Sequence changes in a minibinder against Rpb6

The target was eukaryotic RNA polymerase Rpb6: MGGGEDPDNADPNDDNVVVSGDASAAAAAREAAKNTVTSEKDKKVPNDKRTTTPYMTKYEKARVLGTRALQISGNAPVLIDVEGMTDPLQIAAKELQEKKIPLVVRRYLPDGFYEDWTCEELLT

The starting minibinder was: QNPLSFDDDGEGNVRLLPKYDYGPPTEKALKKYGFKSLNDPIKKFVKIYLKKPPKSFEEFIKEAR

Predicted starting complex, target first:
């Protein structure tokens, strides 16, 4: 089942569990799997089951704009027509308005599950 | 990044991920403005922005230094 739009962040070490017939080893393997990257992937809420607000929060907007402005100031490709703008923050704000910012917002919920929202799909 | 340190509104832990593999080159910006790591300027930006959004990136840099 993987999360389709997640970057491939699977930790290659998350399944480094010794497989044996010993019931004690099997119990340790289950515990290790709970605490691995495979456990992290299993905590993703499918896109059609997300329950948090579809609006970008003010904290998320600050995080997104700060990150993107810093990227643009370091000569990252700008994904909009800048129309004479030179200020990285103004450019980032326009990119946000045009839903072109290439970032995913990951919201961790109190139960340890998380929702992934693209900046494109979040309402501002 | 530590999402808990940025939760001012009860929105919980938030992490940003790149959508594409190529990732923008933020390392150049760090060197250009004298920051030691990405976390420092982003944490400062969020704090400044939530109090009063800066009008320009230059205004942010002046306040962050």

All structures and binding effects here came from computation rather than measurement.

The first mutant was p.Lys28Glu, in the binder's first helix, where Lys28 rested against the target's Gly74. Under this change, predicted affinity held steady, so the starting design remained the baseline. Glu28 only grazed the target's Gly74 and Asn75. Neither is charged, which probably explained the tolerance for a charge reversal.

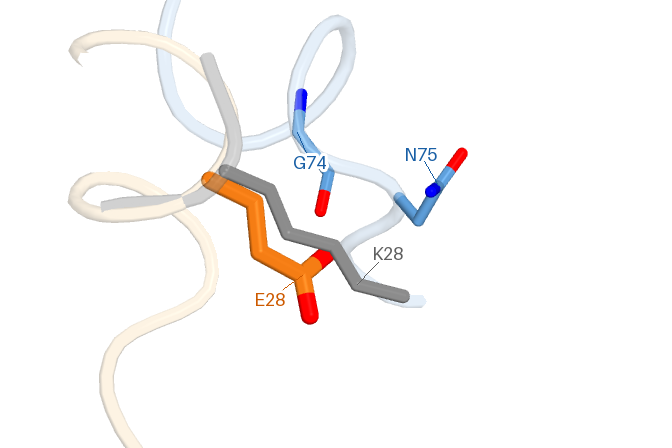
The p.Lys28Glu change, with the old side chain gray, the new one orange, and target Gly74 and Asn75 blue. In every panel, a dashed line is a polar contact in that particular model; the discussion ignores those that don't recur across predictions.

Next door, p.Ala29Met replaced an alanine that touched the target's Leu70. This sequence was predicted to bind with unchanged tightness and was not kept. Met29 merely brushed the target's Leu70, Ser73 and Gly74, so its extra length apparently buried little.

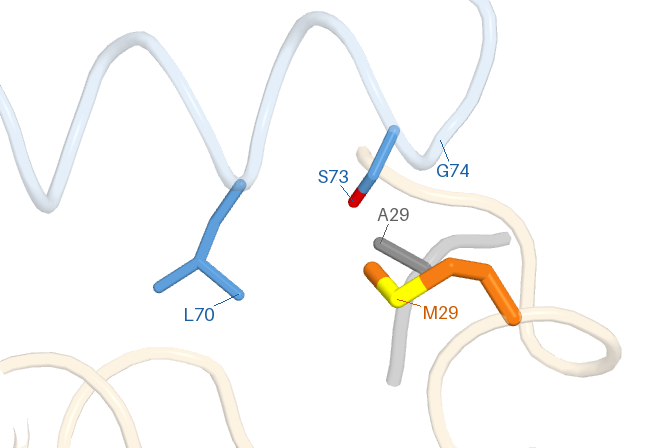
The p.Ala29Met change beside target Leu70, Ser73 and Gly74.

In p.Val14Thr + p.Pro54Ser, the binder's strand valine had touched the target's Glu60 and made a backbone hydrogen bond to its Arg63, while the loop proline had touched target Leu89. This mutant was expected to bind just as tightly as the baseline, which stayed. Thr14 added a hydrogen bond to Arg63 and traded Glu60 for target Arg107, whereas Ser54 had no stable contact. Either both changes were minor or they offset each other.

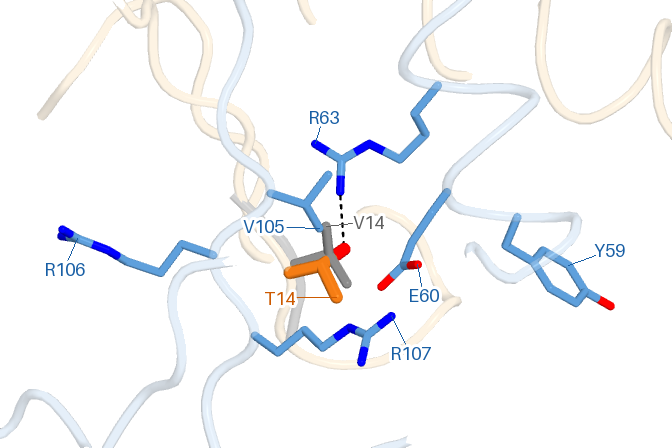
The p.Val14Thr change among target Glu60, Arg63 and Arg107.

The p.Leu17Ile change altered a strand residue that paired backbones with the target's Val104 and leaned on its Arg106. Taken on its own, it appeared to favor binding in the model, and it became the baseline. Ile17 kept the same contacts. Nearby, binder Pro18 reached target Leu103 and binder Tyr22 reached target Gln71 and Ala76, although binder Lys19 lost its salt bridge to target Glu120. Isoleucine branches at the beta carbon and suits strands, so it may have steadied the pairing.

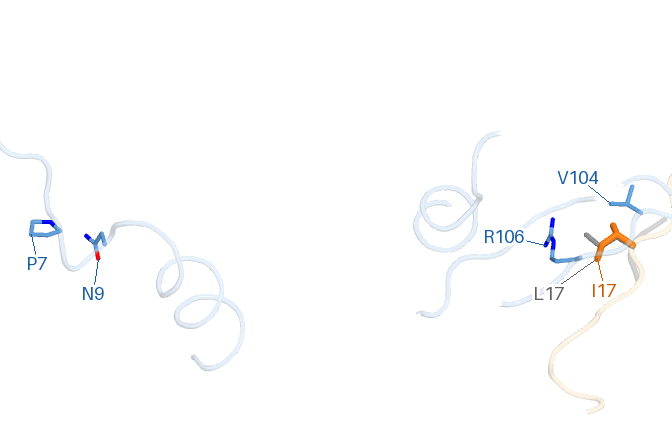
The p.Leu17Ile change beside target Val104 and Arg106.

Then came p.Leu16Ile + p.Phe45Val. The strand's Leu16 had nestled among target Arg63, Val64, Thr67 and Val105, and Phe45, in the binder's second helix, had covered target Ala62, Leu65, Gly66 and Leu89. Under this pair, computed affinity fell sharply, and both were dropped. Ile16 traded Val64 for target Leu103, and Val45 made no lasting contact. Losing the large ring was a plausible cause, but neither change was tested alone.

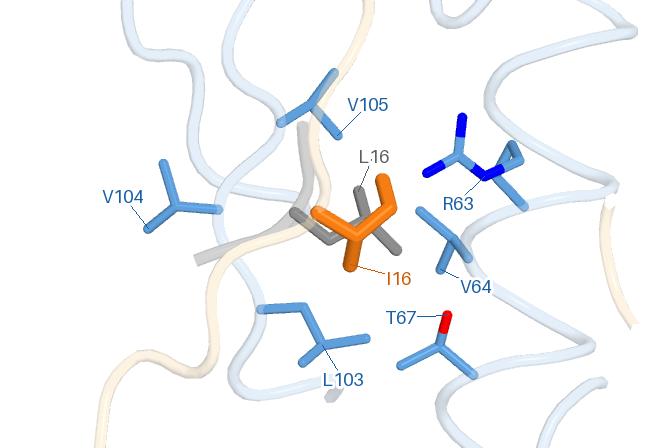
The p.Leu16Ile change among target Arg63, Val64, Thr67 and Val105.

With p.Tyr20Met, a binder loop gave up a ring that lay against the target's Pro102. The sequence bound with unchanged tightness in the model, leaving the baseline in place. Met20 found no regular partner, suggesting that the ring's contact contributed little.

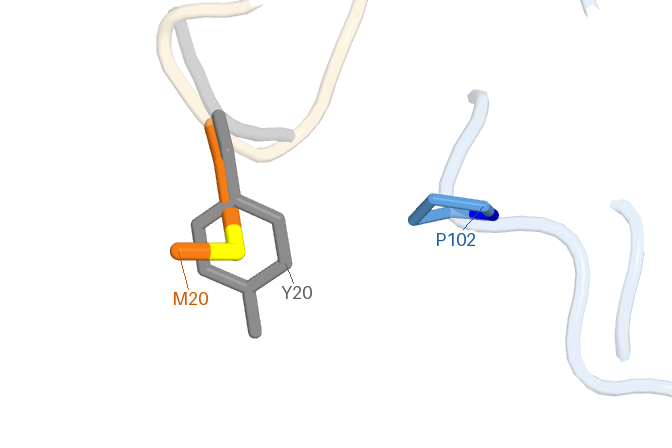
The p.Tyr20Met change beside target Pro102.

In p.Pro3Leu + p.Phe57Pro, the loop proline had no stable target contact. Phe57, in the binder's third helix, had pressed against target Ala69, Leu70, Ser73 and Pro88, with a backbone hydrogen bond to target Asp87. The mutant was expected to bind far more weakly and was discarded. It could not be placed reliably on the target. Proline lacks both an aromatic ring and a backbone NH and tends to disrupt helices, making Pro57 the likelier, though unproven, cause.

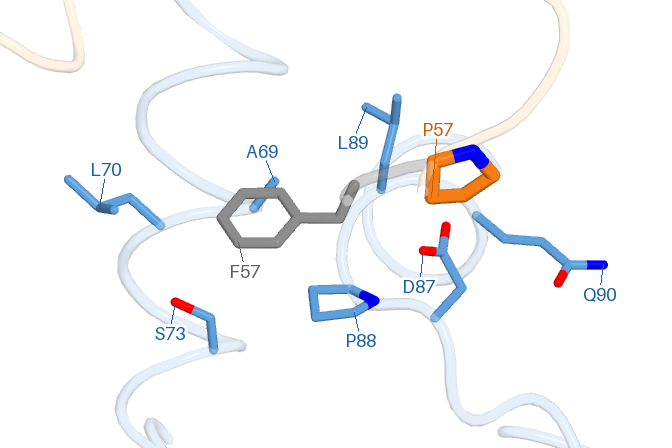
The p.Phe57Pro change, overlaid on the baseline pose near target Ala69, Leu70, Asp87 and Pro88.

The p.Pro25His + p.Ile42Met mutant altered the first two binder helices, where Pro25 had touched target Gly74 and Ala76, and Ile42 target Gly66 and Thr67. Taken together, the changes appeared to strongly disfavor predicted binding and were not retained. The binder sat differently, with His25 against target Gly66, Ala69, Leu70 and Pro88, and Met42 against target Tyr59. One or both presumably fitted the original arrangement poorly.

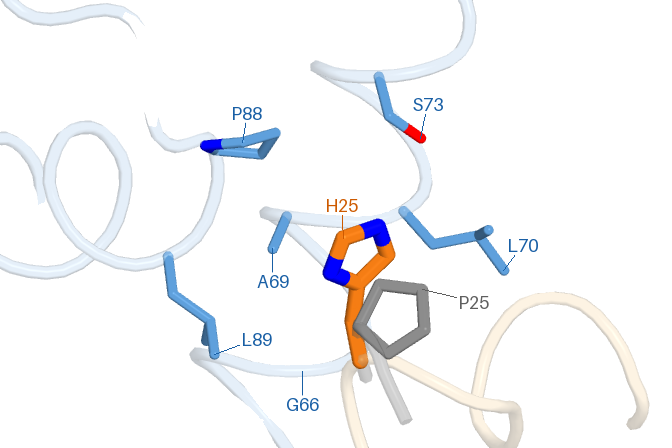
The p.Pro25His change in the mutant's pose, near target Gly66, Ala69, Leu70 and Pro88.

In the first helix, p.Tyr33Phe removed the hydroxyl from a ring touching the target's Ser73. Under this change, modelled affinity stayed level, and tyrosine was kept. Phe33 made the same contact, so the hydroxyl seemed dispensable.

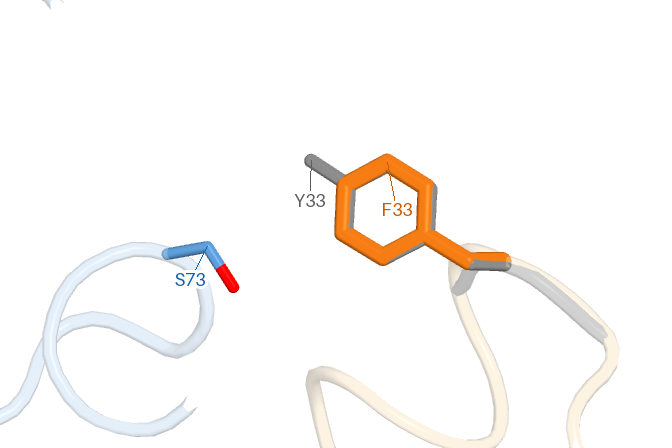
The p.Tyr33Phe change beside target Ser73.

Next was p.Arg15His + p.Ala29Lys. The strand's Arg15 had paired backbones with target Arg106, and Ala29 had touched target Leu70. This sequence was computed to bind much more loosely and was set aside. His15 kept the pairing and met target Tyr108. Lys29 hydrogen-bonded to the backbone of target Ser73, while binder Pro25 and Lys28 lost their packing on the target. Lysine may have displaced the first helix, though histidine could also have contributed.

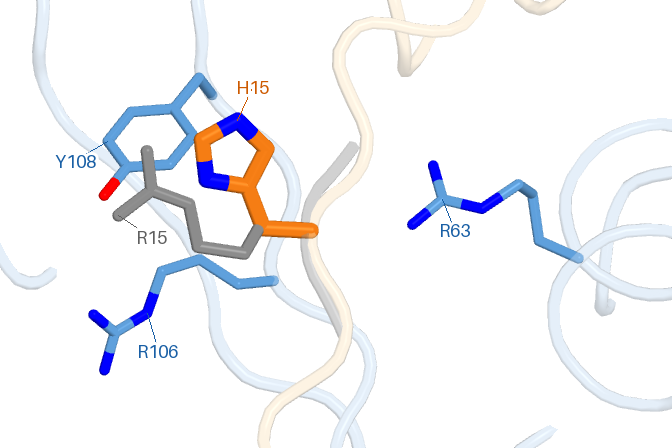
The p.Arg15His change near target Arg63, Arg106 and Tyr108.

The p.Glu11Phe change replaced a binder loop residue with no consistent target contact. The mutant was expected to bind just as tightly as the baseline and was not adopted. Phe11 reached the target's Thr57, a small polar residue that perhaps offered the ring little.

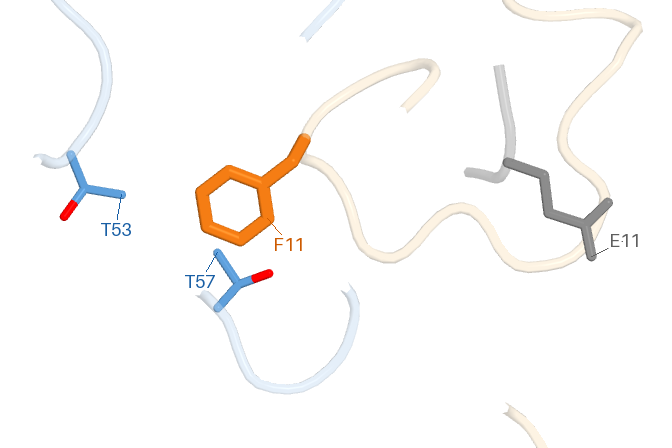
The p.Glu11Phe change near target Thr53 and Thr57.

In the same loop, p.Gly10Phe replaced a glycine that also lacked a consistent partner. By itself, it appeared to favor modelled binding, and it joined the baseline. Phe10 lay against the target's Tyr59 and made a backbone hydrogen bond to it. Binder Glu11 now touched Tyr59 too, and binder Phe6 met target Arg63. Aromatic packing, a less flexible loop or both could have been responsible.

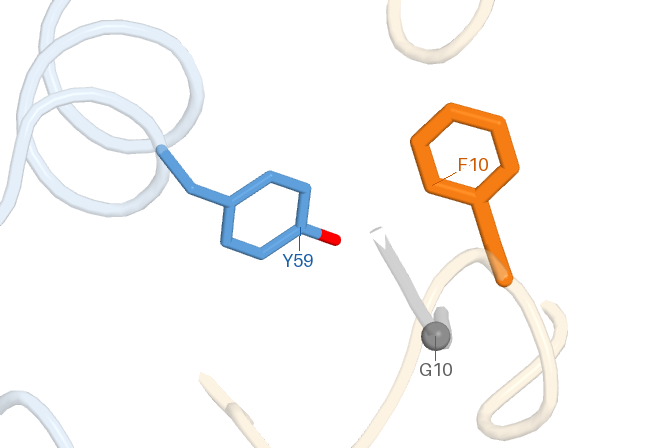
The p.Gly10Phe change beside target Tyr59.

Back on the strand, p.Val14Ile + p.Ile17Leu enlarged the valine touching target Tyr59 and Glu60 and restored leucine where Ile17 met target Val104 and Arg106. Under these changes, predicted affinity dropped steeply, so the baseline stood. Ile14 left Tyr59 and packed against target Glu60, Arg63 and Arg107, while Leu17 kept that position's contacts. Undoing the earlier gain probably cost something, and extra bulk at position 14 may have added to it.

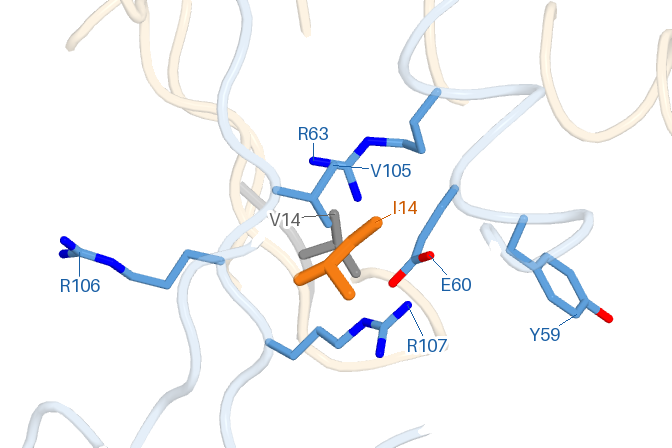
The p.Val14Ile change among target Tyr59, Glu60, Arg63 and Arg107.

The p.Glu11Lys change reversed the charge of the loop residue now resting on the target's Tyr59. The sequence was predicted to bind more loosely and was dropped. Lys11 held no steady contact. Glutamate had been replaceable before Phe10 arrived, so the penalty may have reflected the lost Tyr59 contact or the positive charge more than a need for an acid.

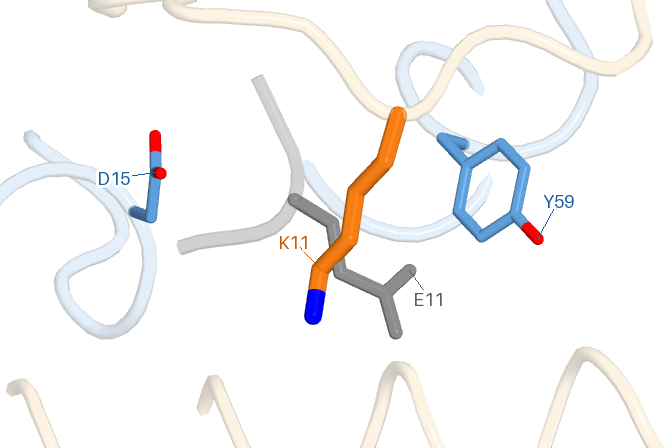
The p.Glu11Lys change near target Asp15 and Tyr59.

In p.Pro25Leu + p.Pro41Tyr, the first helix's Pro25 had touched target Gly74 and Ala76, and the second helix's Pro41 had only skimmed target Leu70. This mutant was expected to bind more tightly and became the baseline. Leu25 kept proline's partners, while Tyr41 packed against target Gly66 and Leu70 and hydrogen-bonded to the Gly66 backbone. Binder Thr26 also reached Leu70, though binder Phe10 stopped packing on target Tyr59. Glycine leaves room on a helix surface that tyrosine could plausibly fill, and removing prolines may have helped the binder's helices, but neither change was isolated.

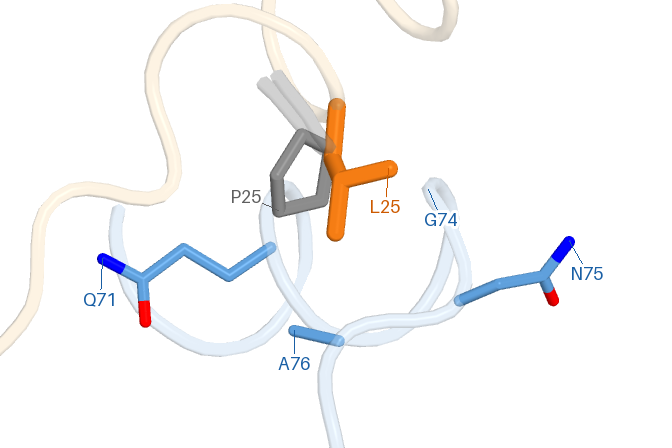
The p.Pro25Leu change near target Gln71, Gly74 and Ala76.

The p.Gly12Phe + p.Ile17Trp mutant replaced a loop glycine without stable contacts and the strand isoleucine facing target Val104 and Arg106. As a pair, these appeared to disfavor computed binding and were rejected. Phe12 reached target Tyr59 and Trp17 preserved the pairing, but binder Glu11 left Tyr59 and binder Val14 lost its backbone hydrogen bond to target Arg63. The added bulk may have distorted the loop and strand.

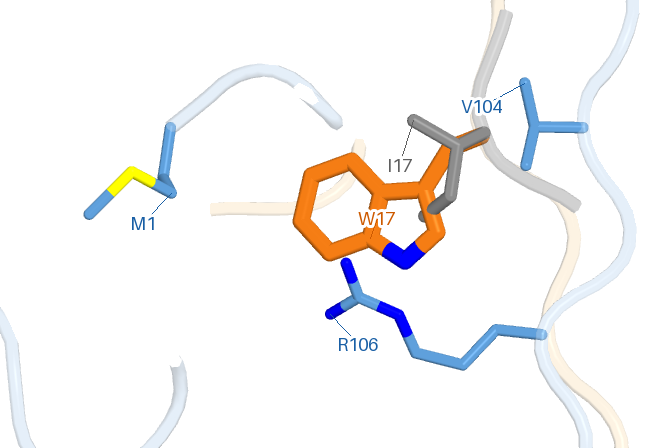
The p.Ile17Trp change beside target Val104 and Arg106.

In p.Tyr22Met + p.Tyr49Ile, the loop's Tyr22 had spanned target Gln71, Ala76 and Pro77, and the second helix's Tyr49 had covered target Ala62 and Leu65. Under this pair, predicted affinity went down, and both tyrosines stayed. The binder shifted, with Met22 missing Pro77 and Ile49 missing Leu65. The broad rings probably covered these surfaces better, though their separate contributions were unknown.

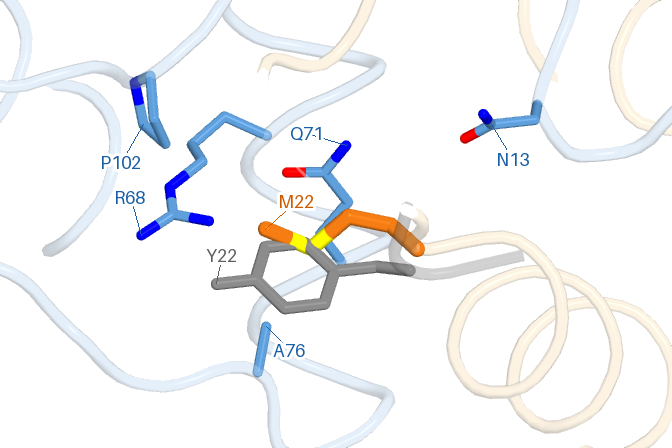
The p.Tyr22Met change near target Arg68, Gln71 and Ala76.

The p.Glu58Asp change shortened a third-helix residue that hardly reached the target's Asp87. This sequence was modelled to bind with unchanged tightness and was not kept. Asp58 was equally peripheral, which likely explained the result.

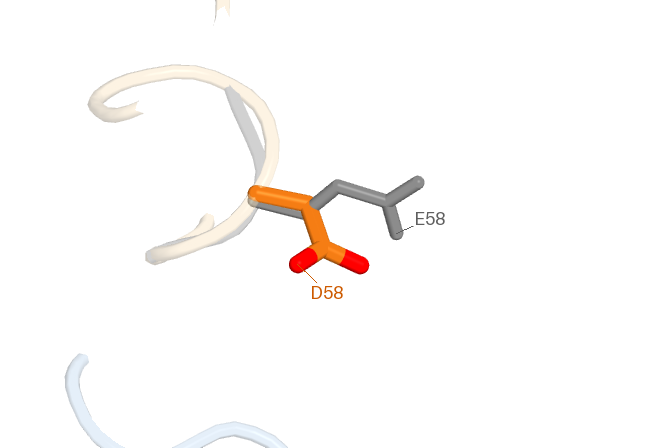
The p.Glu58Asp change, with no target residue close enough to draw.

The best design carried p.Gly10Phe + p.Leu17Ile + p.Pro25Leu + p.Pro41Tyr. Its interface was modelled with confidence, and it was predicted to bind far better than the start.

Its sequence was: QNPLSFDDDFEGNVRLIPKYDYGPLTEKALKKYGFKSLNDYIKKFVKIYLKKPPKSFEEFIKEAR

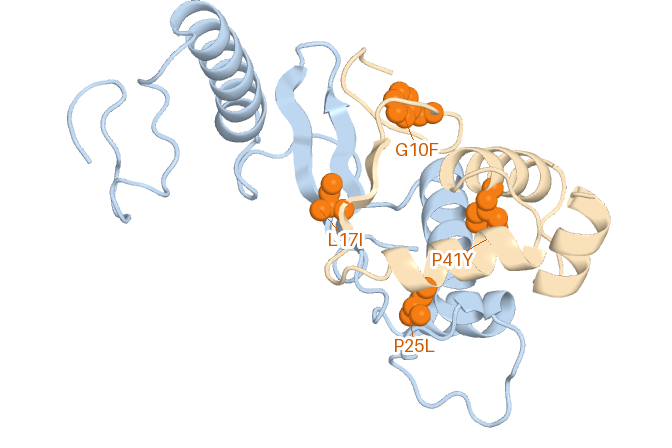
The final complex, with the target pale blue, the binder pale orange and the changed side chains as orange spheres.

Overall, the predictions favored a binder whose residues 13 to 19 paired backbones with the target from Pro102 to Tyr108, with a compact valine or threonine at 14, leucine at 16 and isoleucine at 17. They also preferred phenylalanine to glycine at binder position 10, although its direct contact did not persist. Over the target's helix from Ala62 to Ser73 and the adjoining Pro88 and Leu89, they favored broad rings, supplied by binder Tyr41, Phe45, Tyr49 and Phe57. Binder Ile42 packed alongside, and binder Tyr22 and Leu25 covered the area around target Ala76. The support for most of these positions came from paired changes.

Binder positions 20, 28, 33 and 58 tolerated what was tried. The predictions argued against lysine at 11 and, less separably, against shrinking the central rings, proline at 57, lysine at 29, histidine at 25 with methionine at 42, and extra bulk at 12, 14 or 17.